Mutating a nanobody against a YecA family protein

Target, a YecA family protein from Atopomonas: MSAAPYSALAELLAQVTPHVSPAELHGHLLGYLCAGIELDDATWLKAAGELLGQPQDVWPEALGMAMQGLRAMSAKELGEGEMAVVVLLPGDDMPLIERTRALGYWCQGFLAGFGLAGASLSLSEDAQEVLTDLAAIAQIGSEDSDTDEAEGDYMEVQEYLRVAPLLLFSEARRQLRQAQADSSQKTLH

Starting nanobody, numbered sequentially along its chain: QVQLVETGGGLVQPGGSLKLSCAASGSTFPLYPVGWYRQAPGKQRELVATMNIAGDTKSEDSVKGRFTISRDNAKNTVYLQMNSLKPEDTAVYYCNAVRRFPRGIEYWGQGTQVTVSS

This is the structural model for those sequences.
Amino acid sequence: MSAAPYSALAELLAQVTPHVSPAELHGHLLGYLCAGIELDDATWLKAAGELLGQPQDVWPEALGMAMQGLRAMSAKELGEGEMAVVVLLPGDDMPLIERTRALGYWCQGFLAGFGLAGASLSLSEDAQEVLTDLAAIAQIGSEDSDTDEAEGDYMEVQEYLRVAPLLLFSEARRQLRQAQADSSQKTLH
Amino acid sequence: QVQLVETGGGLVQPGGSLKLSCAASGSTFPLYPVGWYRQAPGKQRELVATMNIAGDTKSEDSVKGRFTISRDNAKNTVYLQMNSLKPEDTAVYYCNAVRRFPRGIEYWGQGTQVTVSS
Repeated sequence: MSAAPYSALAELLAQVTPHVSPAELHGHLLGYLCAGIELDDATWLKAAGELLGQPQDVWPEALGMAMQGLRAMSAKELGEGEMAVVVLLPGDDMPLIERTRALGYWCQGFLAGFGLAGASLSLSEDAQEVLTDLAAIAQIGSEDSDTDEAEGDYMEVQEYLRVAPLLLFSEARRQLRQAQADSSQKTLH
Repeated sequence: QVQLVETGGGLVQPGGSLKLSCAASGSTFPLYPVGWYRQAPGKQRELVATMNIAGDTKSEDSVKGRFTISRDNAKNTVYLQMNSLKPEDTAVYYCNAVRRFPRGIEYWGQGTQVTVSS
């Protein structure tokens, strides 16, 4: 996988909208996936079009291909029991304030996607704590100064975002399995 | 909500080894940086070793090379492997799970006694 997919995707997105960064898009995708619902390409491209405010029929072909690749890679990470996910953020050569804003955008996207796909989930106290933390992160990006302490805070939050989706995904999967078991008597015909 | 319980302390001879365990509760434990601290009689509590969420570790100079922090998130447990123990390592050892960001959240165990004496 390319070491710099963020900037390539940012260039493609800029052809369609000035309002959605790769971080927000990736967060949105992970939010959908972590609700435990299978997300095929057609459903994802429709959801992405709604996020962008532009349907896929006006996108460059390369953007559609990148969207499909992002979904496939992210779904594979979740399905393979990885210990951490890749979080799509600006490269380390970018200013800290821009990288920190991207953390917030990622969380905004995640909360929106999880809220849409997971509306019927009954969340544990632990899952609610994680969502509360993501909401707090979504609000911090414009206040940080560019210091060594701020760089350390960024790294801690980045590592949090690599693990938190897995915890939510695990809970959502448990609930969907329980719901399927509970409804099995209904499907005997 | 994380609760922490240390075990594995005891009496050991100089040059010996001991492995401390800190059992954590709650499914959010993997989201916390963790650490070991110690407090000798009449002294302030001091940092021994830490591990961030990514698994990167840092150790106090006085224990570097002798003590190793590790964690097993599947077992919800943090460890401190202590080798080449010296009488000055005698203290109550505490584990913690503490995060400064996004919200300052801090959990501590009750401590376990380590005594290094001939």

Nothing here is measured in a lab: the structures are predicted, and each effect is judged by how the model scores the interface.

1. What does Leu31Lys do, given that this CDR1 leucine rests against the target's Tyr160, Val163, Ala164 and Leu167? Predicted affinity falls, so the starting design remains the parent sequence. The model cannot place the variant reliably, probably because a charged side chain suits this hydrophobic helical patch poorly.

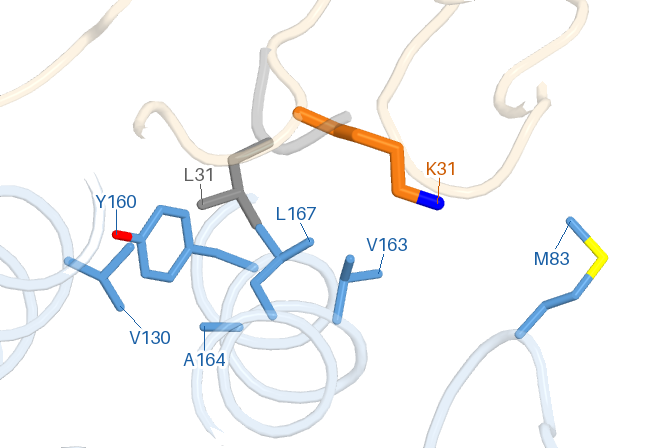
Leu31Lys, laid onto the earlier design's pose, with the old side chain gray, the new one orange and target residues including Tyr160, Val163 and Leu167 blue. Only one of the repeated predictions is pictured each time, with dashes for its possible hydrogen bonds; only those that persist from model to model count as bonds in the text.

2. The binder's Ala54, in CDR2, touches target Glu159, while Arg103, in CDR3, has no stable partner. How does Ala54Val/Arg103Lys fare? It underperforms in silico and is dropped. No dependable pose emerges, and this trial alone cannot show which mutation is responsible.

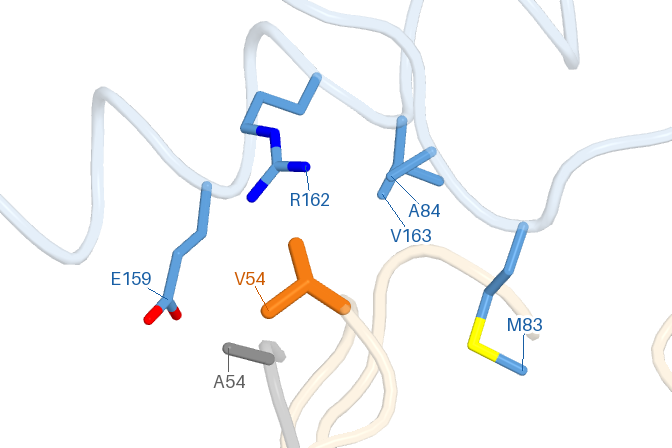
Ala54Val near target Ala84, Glu159 and Arg162.

3. What about Ala54Val alone, at that same contact with target Glu159? Predicted affinity is about unchanged, and the parent sequence stays. Valine still touches Glu159, and binder Arg103 gains a salt bridge to target Glu129. This points to Arg103Lys, alone or in combination, as the previous trial's liability.

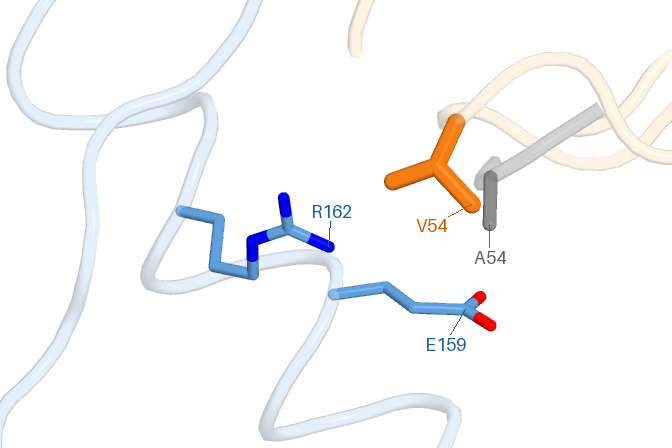
Ala54Val beside target Glu159 and Arg162.

4. Thr28, in CDR1, lies against target Asp126. What follows from Thr28Asn? Predicted affinity rises, and the variant becomes the parent sequence. Asparagine keeps that contact and hydrogen-bonds to the Asp126 backbone and to target Glu129, while binder Phe101 gains contact with target Tyr160. The amide likely supplies hydrogen bonds that this acidic stretch can accept.

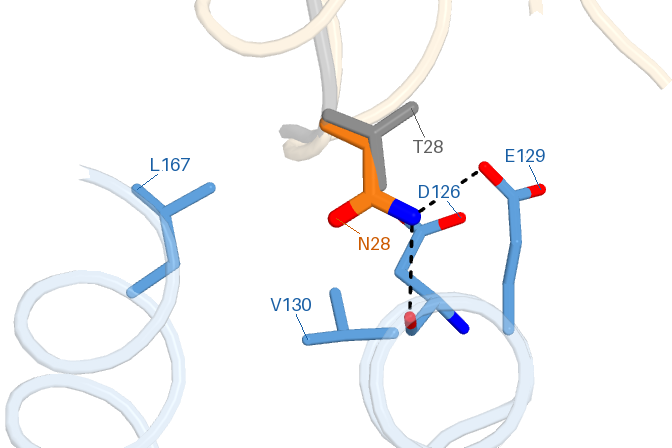
Thr28Asn with target Asp126, Glu129 and Val130.

5. In CDR2, Asn52 makes no lasting contact and Ala54 touches target Glu159. How does Asn52Ser/Ala54Leu compare? It is superior by the score, and both mutations are kept. Ser52 and the backbones of binder Ile53 and Leu54 now hydrogen-bond to Glu159. Leu54 also reaches target Arg162, and Ile53 meets target Val163. The loop seems to sit more snugly, although binder Asp56 now brings a like charge near Glu159. Neither mutation can be credited alone.

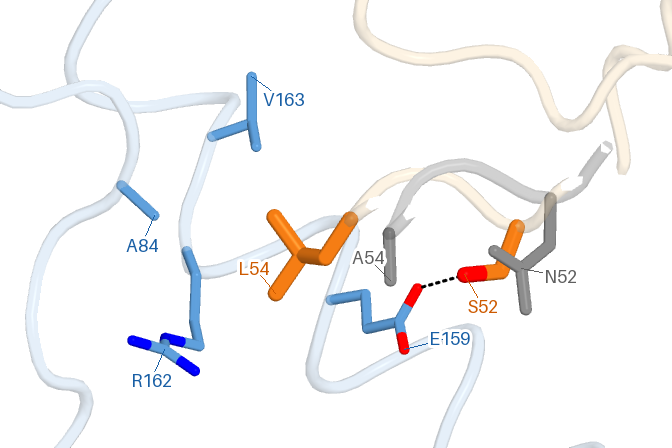
Asn52Ser/Ala54Leu with target Glu159, Arg162 and Val163.

6. Binder Leu31 occupies the hydrophobic patch, and Ile53 lies against target Glu159, Tyr160 and Val163. What is the effect of Leu31Tyr/Ile53Val? Predicted affinity falls sharply, and the pair is discarded. Without a reliable pose the cause is uncertain: tyrosine may be too bulky for the patch, valine too short for its site, or both.

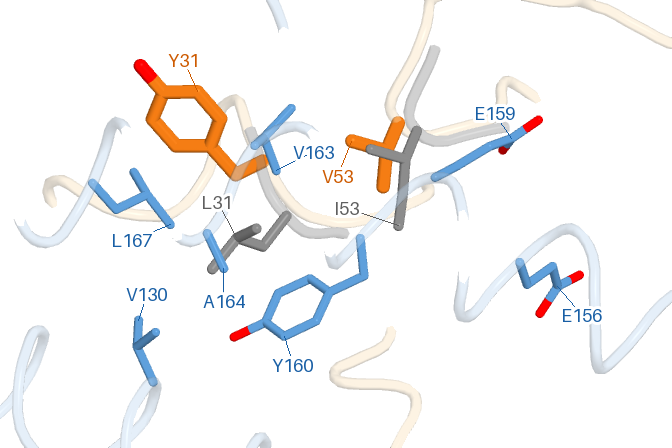
Leu31Tyr/Ile53Val with target Glu159, Tyr160, Val163 and Leu167.

7. Pro30, in CDR1, grazes target Val163 and Leu167, while Phe101, in CDR3, contacts target Asp133, Ile137 and Val157. Where does Pro30Arg/Phe101Leu land? It is far inferior by the score and is not kept. The model finds no convincing placement. Arginine may loosen the loop and put charge beside the hydrophobic patch, but the leucine's share is unknown.

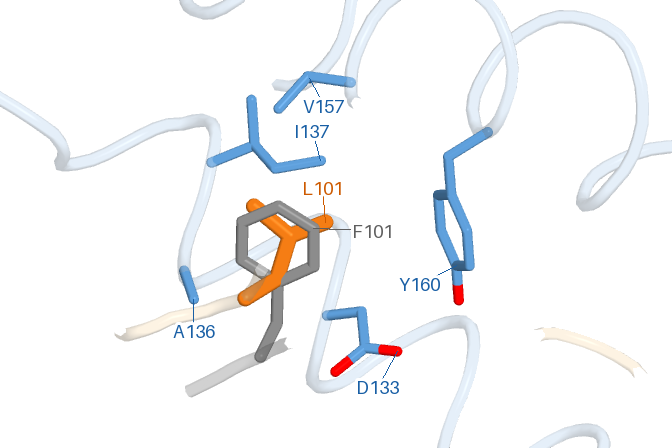
Phe101Leu with target Asp133, Ile137 and Val157.

8. What happens when Phe101Ile alone replaces the ring touching target Asp133, Ile137 and Val157? The variant performs about equally in silico, so the parent sequence stands. Isoleucine retains only the Val157 contact, which suggests that an aromatic ring is dispensable here.

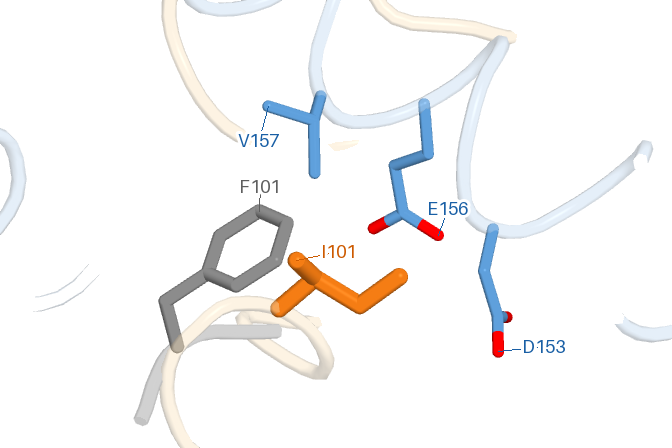
Phe101Ile near target Asp153, Glu156 and Val157, with the old binder laid onto the new pose.

9. In CDR1, Gly26 brushes target Asp126 and Tyr32 hydrogen-bonds to target Glu129. What comes of Gly26Leu/Tyr32Arg? Predicted affinity holds roughly level, and neither mutation is adopted. Leu26 finds no consistent partner, Arg32 forms a salt bridge with Glu129, and binder Ser27 trades its hydrogen bonds to Asp126 for bonding with Glu129. The gains and losses may cancel.

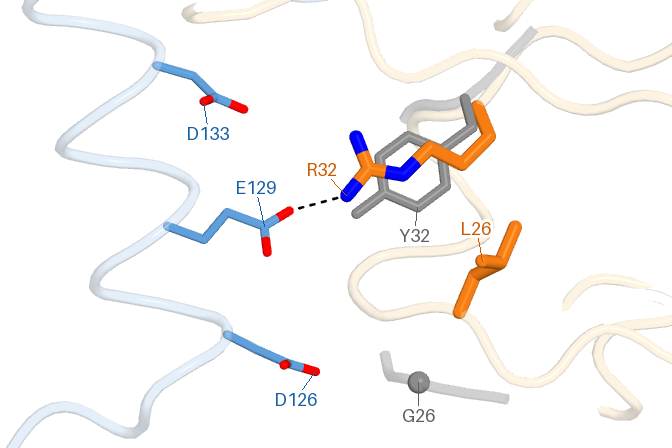
Gly26Leu/Tyr32Arg with target Asp126, Glu129 and Asp133.

10. In CDR3, Phe101 still touches target Asp133, Ile137 and Val157, and Ile105 has no regular contact. How does Phe101Ile/Ile105Lys perform? It outperforms the parent sequence in silico and takes its place. Ile101 rests on target Asp153 and Val157, while Lys105 only skims target Glu129. Binder Pro102 now meets target Tyr160, and binder Arg103 touches target Thr132 and hydrogen-bonds to the Glu129 backbone. Since Phe101Ile alone is neutral, lysine appears to make the difference in this pairing, perhaps through attraction to the acidic surface.

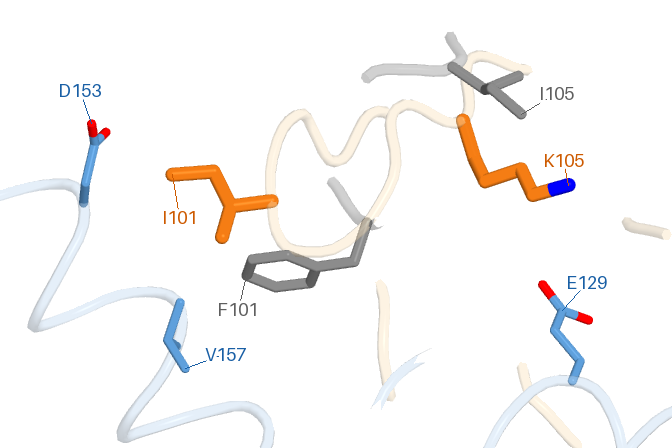
Phe101Ile/Ile105Lys near target Glu129, Asp153 and Val157, with the old binder laid onto the new pose.

11. Binder Gly26 makes only glancing contact with target Asp126. What does Gly26Ala change? Predicted affinity falls, so glycine stays. Alanine touches Asp126 just as lightly and binder Leu31 gains contact with target Val130, but binder Asn28 loses its hydrogen bond to the Asp126 backbone. A small loop shift may be responsible, though the neutral Gly26Leu/Tyr32Arg pair argues against a strict need for glycine.

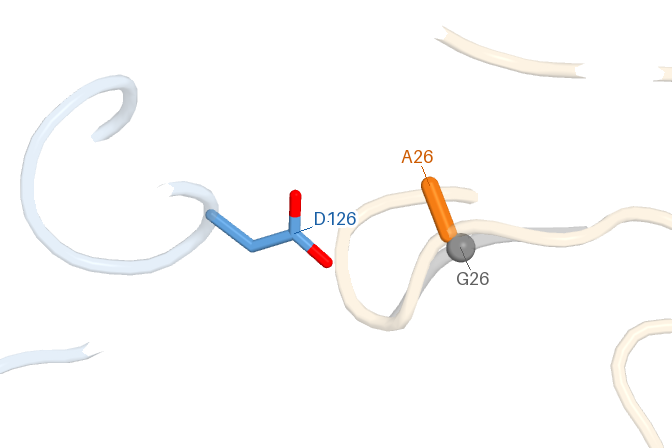
Gly26Ala beside target Asp126.

12. Binder Ser52 hydrogen-bonds to target Glu159, and Arg100, in CDR3, forms a salt bridge with target Asp153. What results from Ser52Thr/Arg100Pro? The variant underperforms by a wide margin in silico and is set aside. Thr52 keeps the hydrogen bond, but Pro100 lies against target Glu156 and Tyr160 with no salt bridge. Binder Ile101 shifts from target Asp153 and Val157 to Asp133 and Ile137. Lost charge and a reshaped CDR3 are plausible causes, although threonine may contribute.

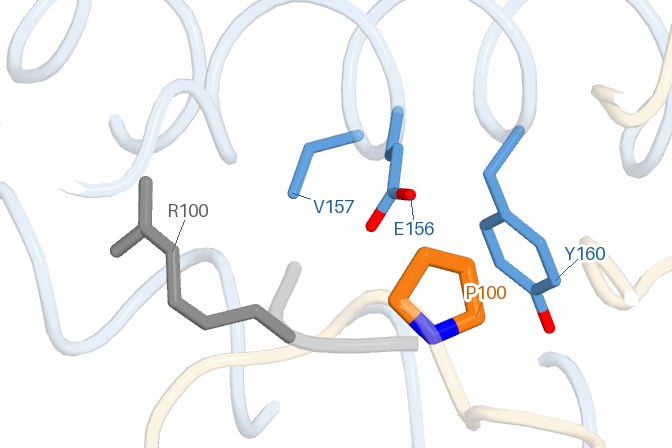
Arg100Pro near target Glu156, Val157 and Tyr160, with the old binder laid onto the new pose.

13. Binder Ile53 contacts target Glu159, Tyr160 and Val163, while Ile101 contacts target Asp153 and Val157. How does Ile53Trp/Ile101Val rank? Predicted affinity falls steeply, leaving the parent sequence in place. Trp53 loses the Val163 contact, binder residues 52 to 54 lose their hydrogen bonds to Glu159, and Leu54 leaves target Arg162. Val101 touches target Glu156 and Val157. The large ring probably displaces CDR2, but its effect is not isolated.

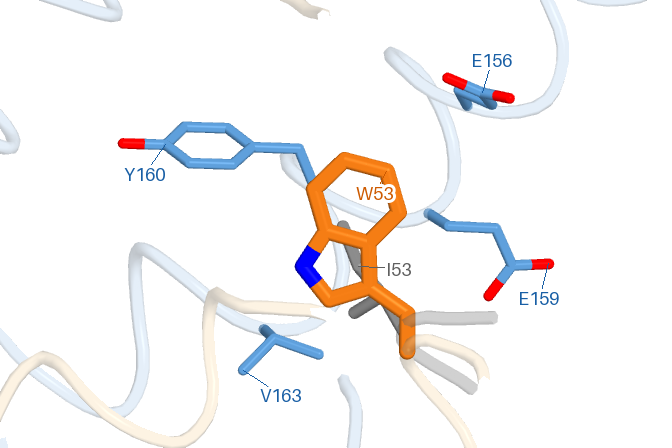
Ile53Trp with target Glu159, Tyr160 and Val163.

14. What about Ile53Tyr/Arg100Lys, which replaces that same isoleucine and the arginine paired with target Asp153? By the score it is much inferior, and it is dropped. Lys100 keeps the salt bridge, adds another to target Glu149 and bonds through its backbone to target Glu156. Tyr53 touches target Glu159 and Tyr160 but not Val163, and the CDR2 hydrogen bonds to Glu159 again disappear. That repetition makes the aromatic ring the likelier cause.

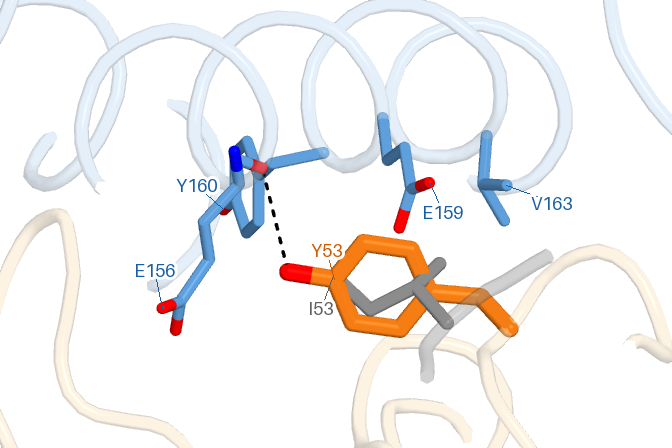
Ile53Tyr with target Glu156, Glu159, Tyr160 and Val163.

15. Binder Tyr32 hydrogen-bonds to target Glu129. Binder Arg103 bonds to that residue's backbone, lies along target Thr132 and Ala136, and forms a salt bridge with target Asp133. What does Tyr32Lys/Arg103Val do? It underperforms in silico and is not carried forward. Lys32 scarcely reaches Glu129, and Val103 has no persistent contact. Binder Arg99 gains a salt bridge to Glu129, but Arg100 loses its own to target Asp153. The forfeited polar contacts probably matter, and either mutation could contribute.

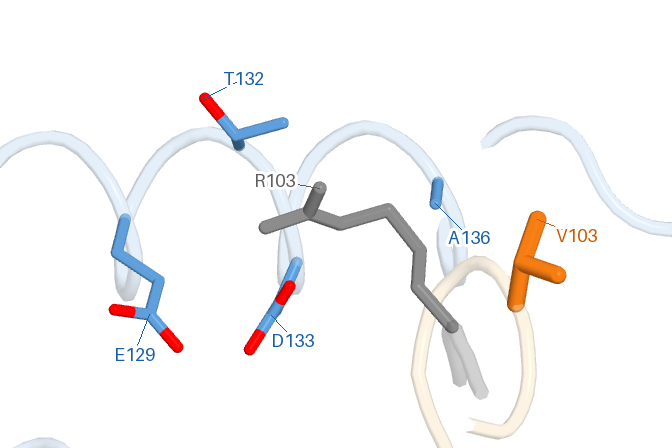
Arg103Val with target Glu129, Thr132, Asp133 and Ala136.

16. Binder Leu54 sits against target Glu159 and Arg162, its backbone bonded to Glu159. How does Leu54Trp fare? There is a large fall in predicted affinity, so leucine is retained. Tryptophan touches both residues and also reaches target Ala84. However, binder positions 52 and 54 lose their hydrogen bonds to Glu159, and Ile53 loses contact with target Tyr160 and Val163. Making room for the ring apparently unseats its neighbors.

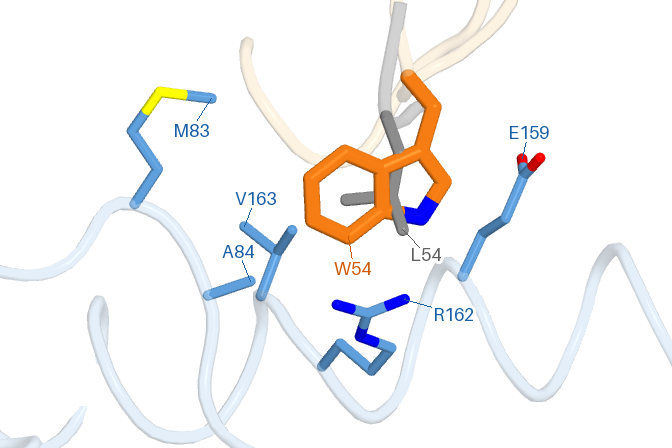
Leu54Trp with target Ala84, Glu159 and Arg162.

17. Binder Ile53 touches target Glu159, Tyr160 and Val163, and bonds to Glu159 through its backbone. What is the result of Ile53Leu? The variant is inferior by the score, and isoleucine stays. Leucine touches the same residues, yet binder positions 52 to 54 lose their hydrogen bonds to Glu159, and Arg103 loses its bond to the backbone of target Glu129. Binder Arg100 and Lys105 gain salt bridges to target Glu156 and Glu129, respectively, without making up the difference. Branching, as well as size, seems to matter here.

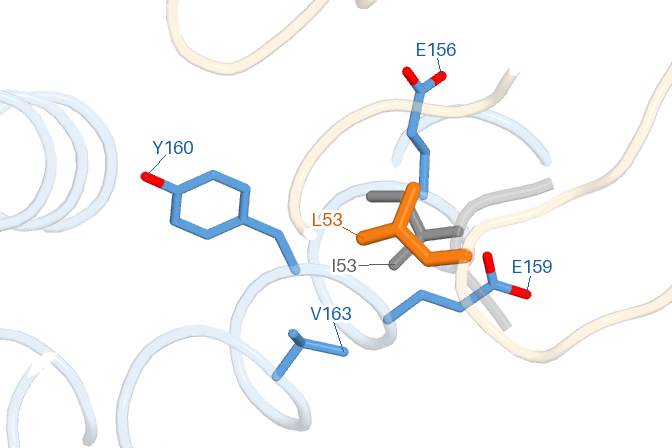
Ile53Leu with target Glu159, Tyr160 and Val163.

The best design comes from trial 10, carries Thr28Asn/Asn52Ser/Ala54Leu/Phe101Ile/Ile105Lys and has a confidently modelled interface. It far outperforms the starting nanobody in silico.

Final sequence: QVQLVETGGGLVQPGGSLKLSCAASGSNFPLYPVGWYRQAPGKQRELVATMSILGDTKSEDSVKGRFTISRDNAKNTVYLQMNSLKPEDTAVYYCNAVRRIPRGKEYWGQGTQVTVSS

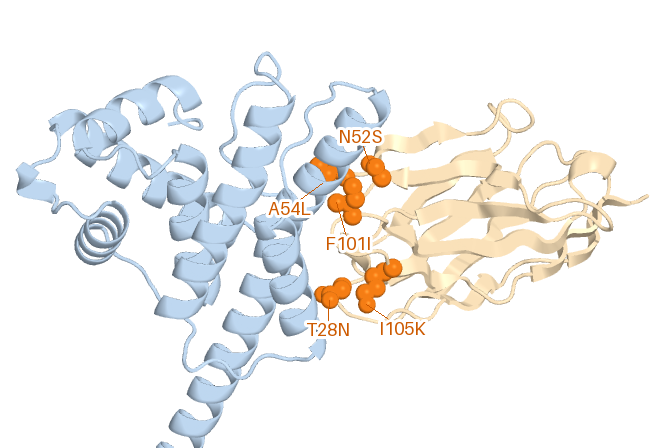
The whole final complex, with the target pale blue, the binder pale orange and the side chains that differ from the start as orange spheres.

The predictions favor a binder that covers the target's hydrophobic helical patch and offers hydrogen-bond donors and positive charges to the surrounding acidic residues. In CDR1, that means leucine at 31 against target Tyr160, Val163, Ala164 and Leu167, with the binder's polar Ser27, Asn28 and Tyr32 engaging target Asp126 and Glu129. In CDR2, a small serine at 52, a beta-branched isoleucine at 53 and leucine at 54 together support hydrogen bonding to target Glu159. In CDR3, the favored design directs Arg99 and Arg103 to target Asp133 and Arg100 to target Asp153, with lysine at 105 and a hydrophobic side chain, not necessarily aromatic, at 101.

The predictions disfavor lysine at binder position 31, alanine at 26, leucine at 53 and tryptophan at 54. Aromatic rings at 53, proline at 100 and replacements for Arg103 also look unfavorable, though they appear only in paired mutations. Above all, every variant that gives up the CDR2 hydrogen bonds to target Glu159 has lower predicted affinity, whatever contacts it adds.